The starting design was a helical minibinder of 94 residues, set against a bacterial N-acetylmuramoyl-L-alanine amidase. All structures and changes in binding described here were computed from predicted interfaces, not measured.

Target: MKTVCIVIGHSPSDGGCYNETLGMNEYDFNVVMAGQIAEKLHRRNVKPVVLYRDTYNGMIEDVNKTGADFALELHCNGVSDKGVKGSETLYWSKSVPSKRLAERLQKPIAALINQNNRGIKPIEQGGRGWRFLRYTNMPSVILEPFFISNDDSLEMALTLREQLANTIATALVEHVKGS

Starting design: MTVKEKLERRFEELYRELERVFEEAFNSREIEELARELKRRFEEGEYVEAMRVAWELMDAVVEAEVEKKERIKAKMLLFKIYATLPELNREQNQ

Backbone model:
């Protein structure tokens, strides 16, 4: 049985990008999504381990202690230009297995979200989330399925939340089986 | 105040606001019944079951024929209510 570690991006005390119009941050969205993805994996014979971030470096150590076969950190993109939309998945540039995981997730997520497919993004030292991507001991990605800074995108994500959780879980199950 | 007591208070405040939205805008027996079950599960400390009820209630809210503004508000409130439940479950299991 394969194990997938799911890290909830950010924390209750520092929730990440905040959408002022709808009153929600990344943590609020992703703590719900993590639980739903985990339940869907469990029902399909893939063992989920959900982790909360306390400290960033402590989180990386905790991920490695799980011995999971794959890891993902759940985020929502954010920028000052509230009009920006799209989906992307980040991976460590030098990890072929992480690139494959990113490809498996990005395609169906982008298709569901049906906005700009920003593709998979190779991350170098100093880039967004590079320590998580570099220092976890298994193939790992950061998911950015939509820009929470865009009001329409957050509203859409709330509507599509079931489908998004199912899409992510299905991609992970298929990755496990095709590996 | 303990982490658990803070989460319980947050659930109660959000639930009160959500209940008002449902009563004023939704006019749906199904939604009202699911909302009452959500509250009952929370009060009984059955947080895993509360999460399942909240997810089902979200489906009903998404499909409801109400004004867009009210649907958005209900979706947001319910998602934030849901977000308290995994943490309450962690606190209970310590």
């Amino acid at each position: 049985m394969k194990t997938v570690c799911i890290v909830i991006g950010h924390s209750p005390s520092d929730g990440g990008c905040y959408n002022e119009t709808l009153g929600m941050n990344e943590y609020d969205f992703n703590v719900v999504m993590a639980g739903q993805i985990a339940e869907k994996l469990h029902r399909r014979n893939v063992k989920p381990v959900v982790l909360y971030r306390d400290t960033y470096n402590g989180m990386i150590e905790d991920v490695n202690k799980t011995g999971a076969d794959f890891a993902l950190e759940l985020h929502c993109n954010g920028v000052s230009d509230k009009g920006v939309k799209g989906s992307e998945t980040l991976y460590w540039s030098k990890s072929v297995p992480s690139k494959r995981l990113a490809e498996r997730l990005q395609k169906p997520i982008a298709a569901l979200i049906n906005q700009n497919n920003r593709g998979i993004k190779p991350i170098e030292q100093g880039g967004r989330g590079w320590r998580f991507l570099r220092y976890t001991n298994m193939p790992s990605v950061i998911l950015e399925p939509f820009f929470i800074s865009n009001d329409d995108s957050l509203e859409m994500a709330l509507t599509l939340r079931e489908q998004l959780a199912n899409t992510i879980a299905t991609a992970l199950v298929e990755h496990v089986k095709g590996s | 105040m303990t982490v658990k007591e803070k989460l319980e208070r947050r659930f109660e405040e959000l639930y009160r606001e959500l209940e008002r939205v449902f009563e004023e805008a939704f006019n749906s027996r199904e939604i009202e019944e699911l909302a009452r079950e959500l509250k009952r599960r929370f009060e009984e400390g059955e947080y895993v079951e509360a999460m399942r009820v909240a997810w089902e209630l979200m489906d009903a809210v998404v499909e409801a024929e109400v004004e867009k503004k009210e649907r958005i508000k209900a979706k947001m409130l319910l998602f934030k209510i849901y977000a308290t439940l995994p943490e309450l479950n962690r606190e209970q299991n310590q």

The binder met the target with its third and fourth helices. From helix 4, F79 reached into a largely hydrophobic patch formed by target M24, F29, V32, L158 and R161. From helix 3, W55, M58 and D59 gathered around target R161. Helix 4 spanned the site, from I72 against target E155 to R90 against target Y52. Each replacement was made in the working design, the highest-ranked binder up to that point, and compared with it.

## Design 1: Y82L

Y82L, in helix 4, ranked far lower than the start. The tyrosine had rested against target V32 and hydrogen-bonded to target Q36, and with leucine no reliable complex was predicted. The shorter side chain probably could not reproduce the ring's packing.

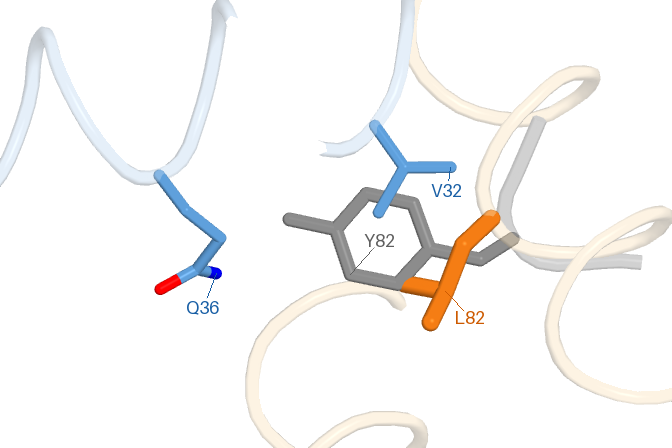
Y82L laid onto the earlier pose, with the old side chain gray, the new one orange, and target V32 and Q36 blue. These views use one predicted model apiece and draw its polar contacts as dashes; the text follows the consensus of the predictions, so the two can differ.

## Design 2: F79W

The replacement F79W was computed to be strongly unfavorable. Phenylalanine had filled the patch around target F29 and L158, whereas the tryptophan variant could not be placed with confidence. The fused rings may have been too wide for the space.

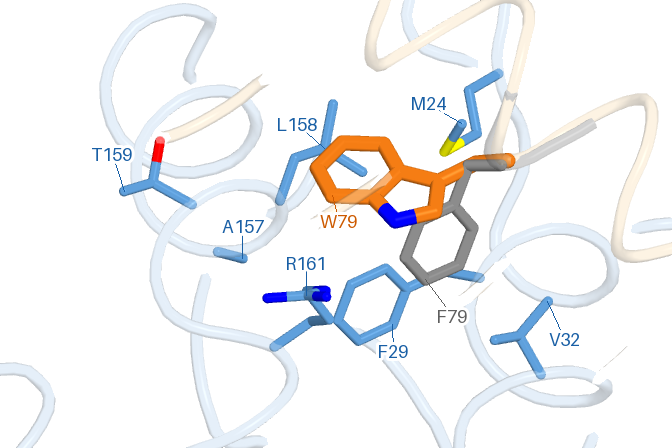
F79W superimposed on the earlier pose, among target M24, F29, V32, L158 and R161.

## Design 3: E87G

With E87G, late in helix 4, the design ranked much lower. Glutamate had both leaned on and hydrogen-bonded to target Y27. The variant's position was uncertain, but glycine offers no side chain for that contact and may also have loosened the helix.

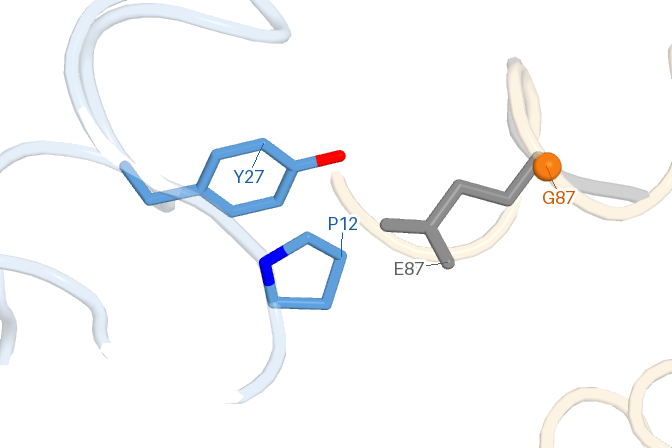
E87G overlaid on the earlier pose, near target P12 and Y27.

## Design 4: R90M

R90M, near the binder's C-terminus, also ranked far lower. Arginine had lain against target Y52, and methionine gave no dependable arrangement. A flat, positively charged group pairs well with an aromatic ring, which may be what methionine lacked.

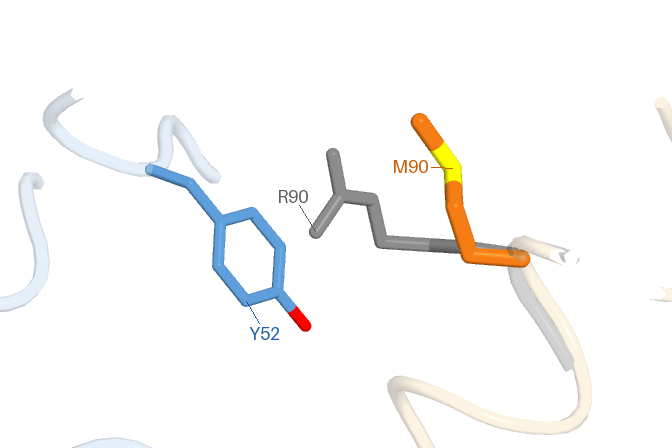
R90M laid onto the earlier pose, beside target Y52.

## Design 5: K80L

The helix 4 replacement K80L was computed to be highly unfavorable. Lysine had donated a hydrogen bond to the backbone of target G23, and the leucine variant found no clear placement. That bond alone need not explain the drop; a greasy side chain may have been ill suited to the polar surroundings near target D28.

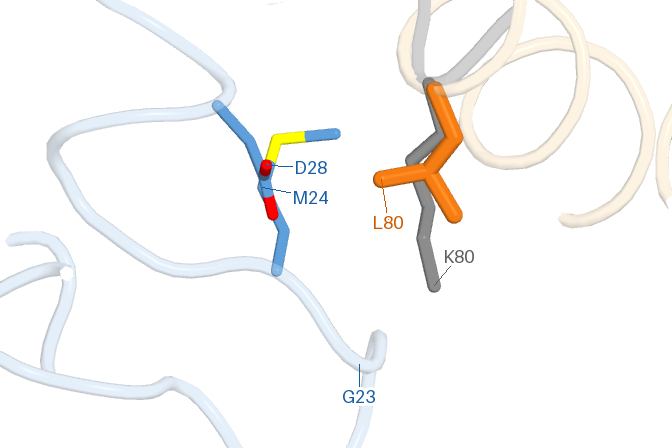
K80L superimposed on the earlier pose, with target G23, M24 and D28.

## Design 6: D59P

D59P ranked far lower than the working design. Aspartate had formed a salt bridge with target R161, and no trustworthy complex emerged with proline. Proline removes the charge and tends to disrupt a helix, so either effect could have contributed.

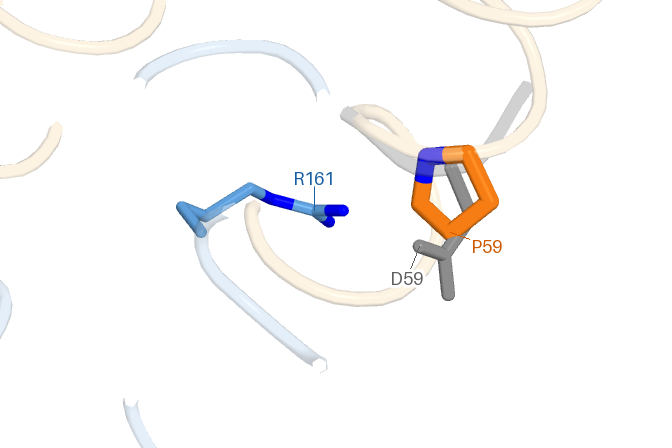
D59P overlaid on the earlier pose, opposite target R161.

## Design 7: D59V

At the same position, D59V was computed to be strongly unfavorable. Valine cannot pair with the charge of target R161, and the binder's placement was again unresolved. Since valine disturbs a helix less than proline, this pointed toward the lost salt bridge.

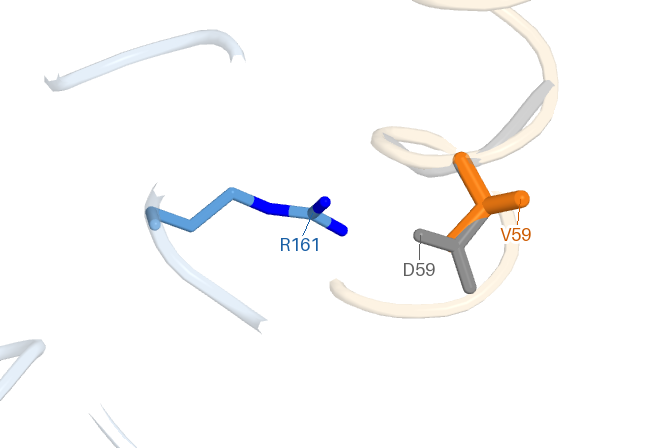
D59V laid onto the earlier pose, with target R161.

## Design 8: D59W

The design carrying D59W ranked much lower too. Tryptophan could in principle stack against target R161, but no convincing complex was predicted. The shared result of these very different side chains suggested that the negative charge mattered.

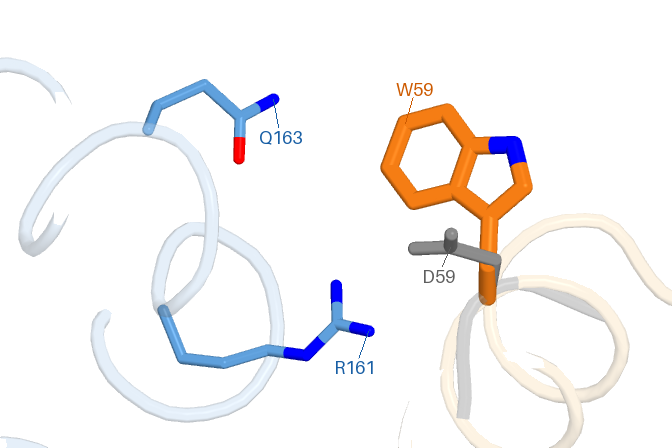
D59W superimposed on the earlier pose, near target R161 and Q163.

## Design 9: F79A

F79A was computed to be very unfavorable. It cut the ring that had touched target M24, F29 and V32 down to a methyl group, leaving the binder's position in doubt. The center of the interface was probably left unfilled.

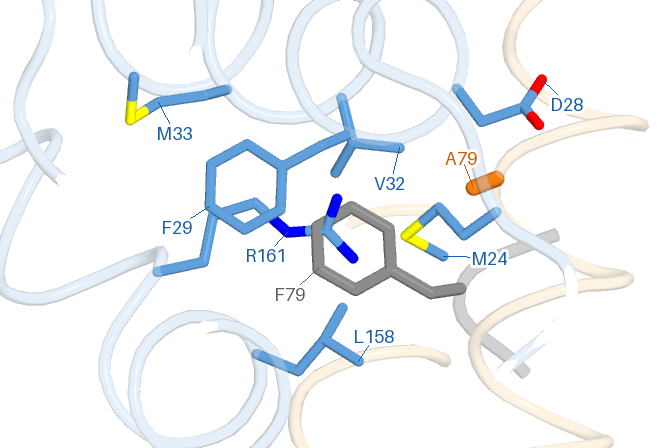
F79A amid target M24, F29, V32, L158 and R161.

## Design 10: F79L

F79L likewise ranked far lower, and the start remained the working design. Leucine kept the position hydrophobic but yielded no reliable fit to the target patch. The site appeared to need the reach and flat shape of a six-membered aromatic ring.

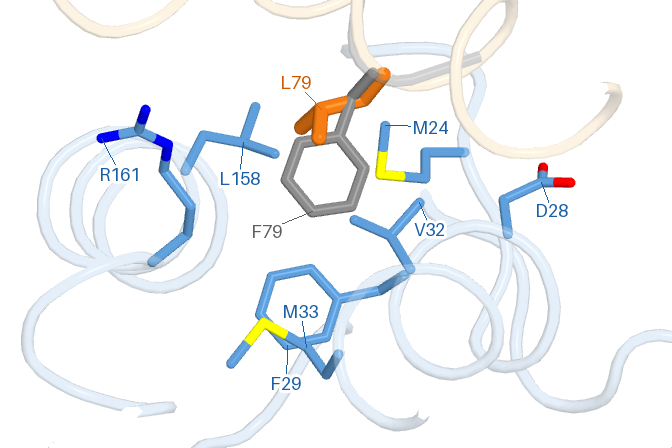
F79L overlaid on the earlier pose, among target M24, F29, V32, L158 and R161.

## Design 11: W55L

W55L, in helix 3, ranked higher and became the working design. Tryptophan had contacted target V32, Q36, R161 and E162, with hydrogen bonds to Q36 and E162 and a backbone hydrogen bond to R161. Leucine kept only the packing against target Q36 and R161.

Elsewhere, binder M58 reached target V32, and binder K68 formed a salt bridge with target E155. Binder V62 and P86 drew away from target T159 and V31, respectively, and binder Y82 lost its hydrogen bond to target Q36. The smaller side chain may have let the helices settle in a way that outweighed these losses.

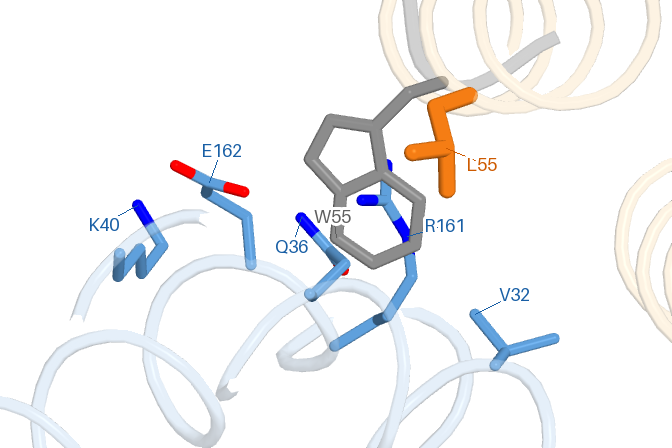
W55L with target V32, Q36, K40, R161 and E162.

## Design 12: M76V

The replacement M76V, in helix 4, was computed to be favorable and was carried forward. Methionine had only grazed the target loop at L22, G23 and M24. Valine did much the same and also brushed target L158. Meanwhile, binder I72 gained contact with target L22, and binder P86 returned to target V31. The benefit was perhaps indirect, with a compact residue allowing others to approach.

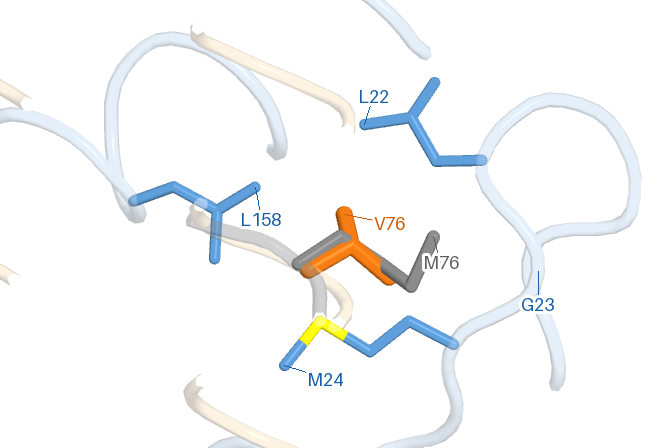
M76V beside target L22, G23, M24 and L158.

## Design 13: M58Y

M58Y, in helix 3, ranked lower and was not kept. Methionine had lain against target V32 and R161. Tyrosine retained the arginine contact and hydrogen-bonded to the backbone of target L158, but left target V32. Binder L55 also lost contact with target R161, as did binder K75 with target L158. The rigid ring seemed to cost more in packing than its hydrogen bond returned.

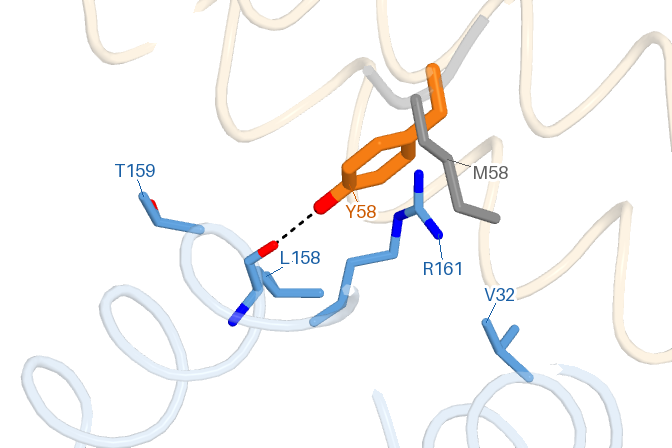
M58Y with target V32, L158, T159 and R161.

## Design 14: A83D

A83D, in helix 4, was computed to be strongly unfavorable. Alanine had sat against target V31, and the aspartate variant could not be positioned reliably. A negative charge was probably hard to accommodate against that nonpolar side chain, particularly with target D28 nearby.

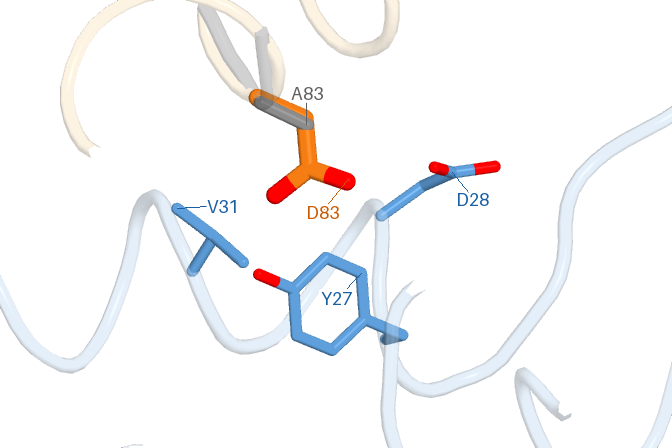
A83D laid onto the earlier pose, facing target Y27, D28 and V31.

## Design 15: K75L

With K75L, in helix 4, the binder ranked higher, and the replacement joined the working design. Lysine had touched target L158 and hydrogen-bonded to target T159, while leucine kept just the former contact. Leucine plausibly supplied the hydrophobic packing without the cost of partly burying a charge.

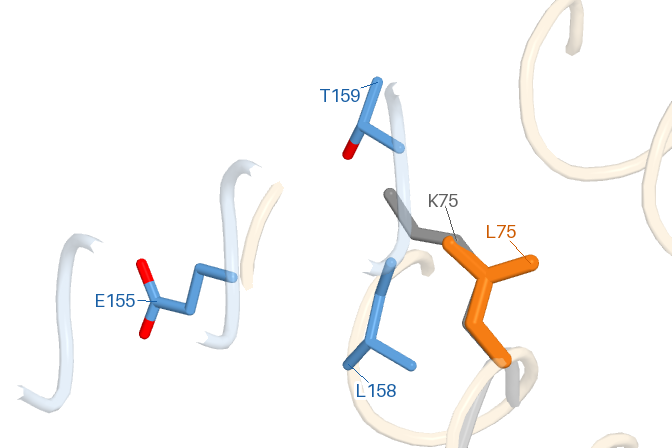
K75L near target E155, L158 and T159.

## Design 16: K80T

K80T left the ranking essentially unchanged and was not adopted. The hydrogen bond to the backbone of target G23 disappeared, threonine only skimmed target D28, and binder A83 gained contact with that aspartate. The bond therefore looked dispensable. Set beside K80L, this suggested that a polar side chain mattered more.

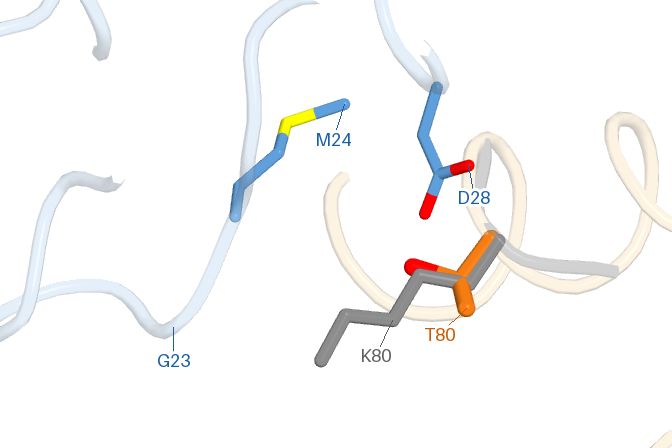
K80T with target G23, M24 and D28.

## Design 17: F79Y

F79Y was computed to be about neutral, so phenylalanine stayed. Tyrosine preserved the contacts with target M24, F29, V32, L158 and R161 and added a hydrogen bond to the backbone of L158. Binder V76 also came against target L22. The similar ring apparently fitted, and the new bond may only have repaid the cost of stripping water from the hydroxyl.

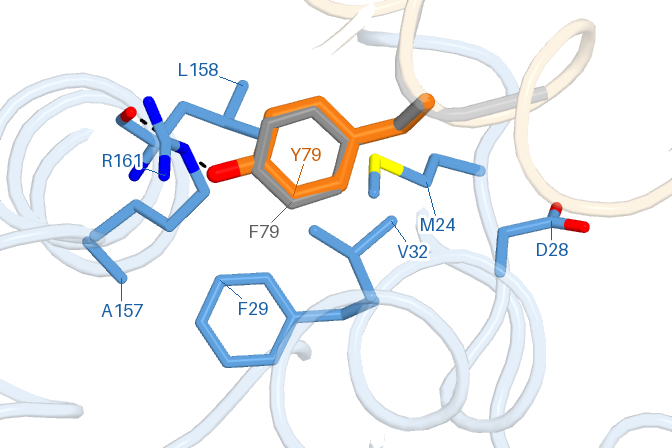
F79Y among target M24, F29, V32, L158 and R161.

## Design 18: E12N

E12N ranked about level with the working design and was not retained. The position lay in helix 1, away from the interface, and neither side chain made lasting contact with the target, which likely explains the indifference.

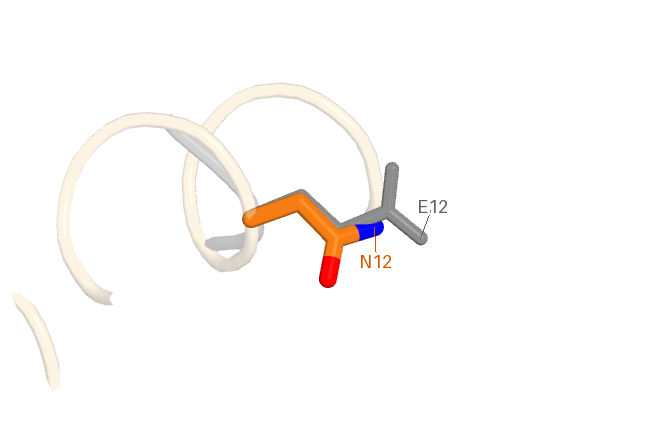
E12N, with no target residue close enough to be drawn.

## The resulting design

The best design overall combined W55L, M76V and K75L. It ranked far higher than the start, and its interface was predicted with confidence.

Final design: MTVKEKLERRFEELYRELERVFEEAFNSREIEELARELKRRFEEGEYVEAMRVALELMDAVVEAEVEKKERIKALVLLFKIYATLPELNREQNQ

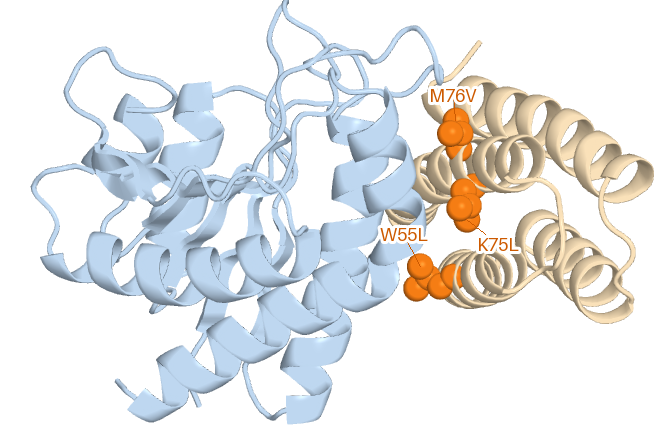
The whole final complex, with the target pale blue, the binder pale orange, and side chains that differ from the start as orange spheres.

## What the target wants

The predictions favored phenylalanine or tyrosine at binder position 79, filling the patch around target M24, F29, V32 and L158, together with aspartate at binder position 59 opposite target R161. Around this core they preferred modest nonpolar side chains on the binder: L55 against target Q36 and R161, M58 against target V32 and R161, L75 against target L158, and V76 against target M24.

Farther along helix 4, they favored a polar residue at 80, tyrosine at 82, alanine at 83, and arginine at 90 beside target Y52. Binder E87 was preferred to glycine, although its contact with target Y27 did not persist in the final design.

The computed results argued against a much smaller, nonaromatic or wider side chain at binder position 79, loss of the charge at 59 or 90, leucine at 80 or 82, and an acid at 83. Bulky rings at 55 and 58 were also disfavored despite their hydrogen bonds, suggesting that this surface rewarded a close fit more than additional polar contacts.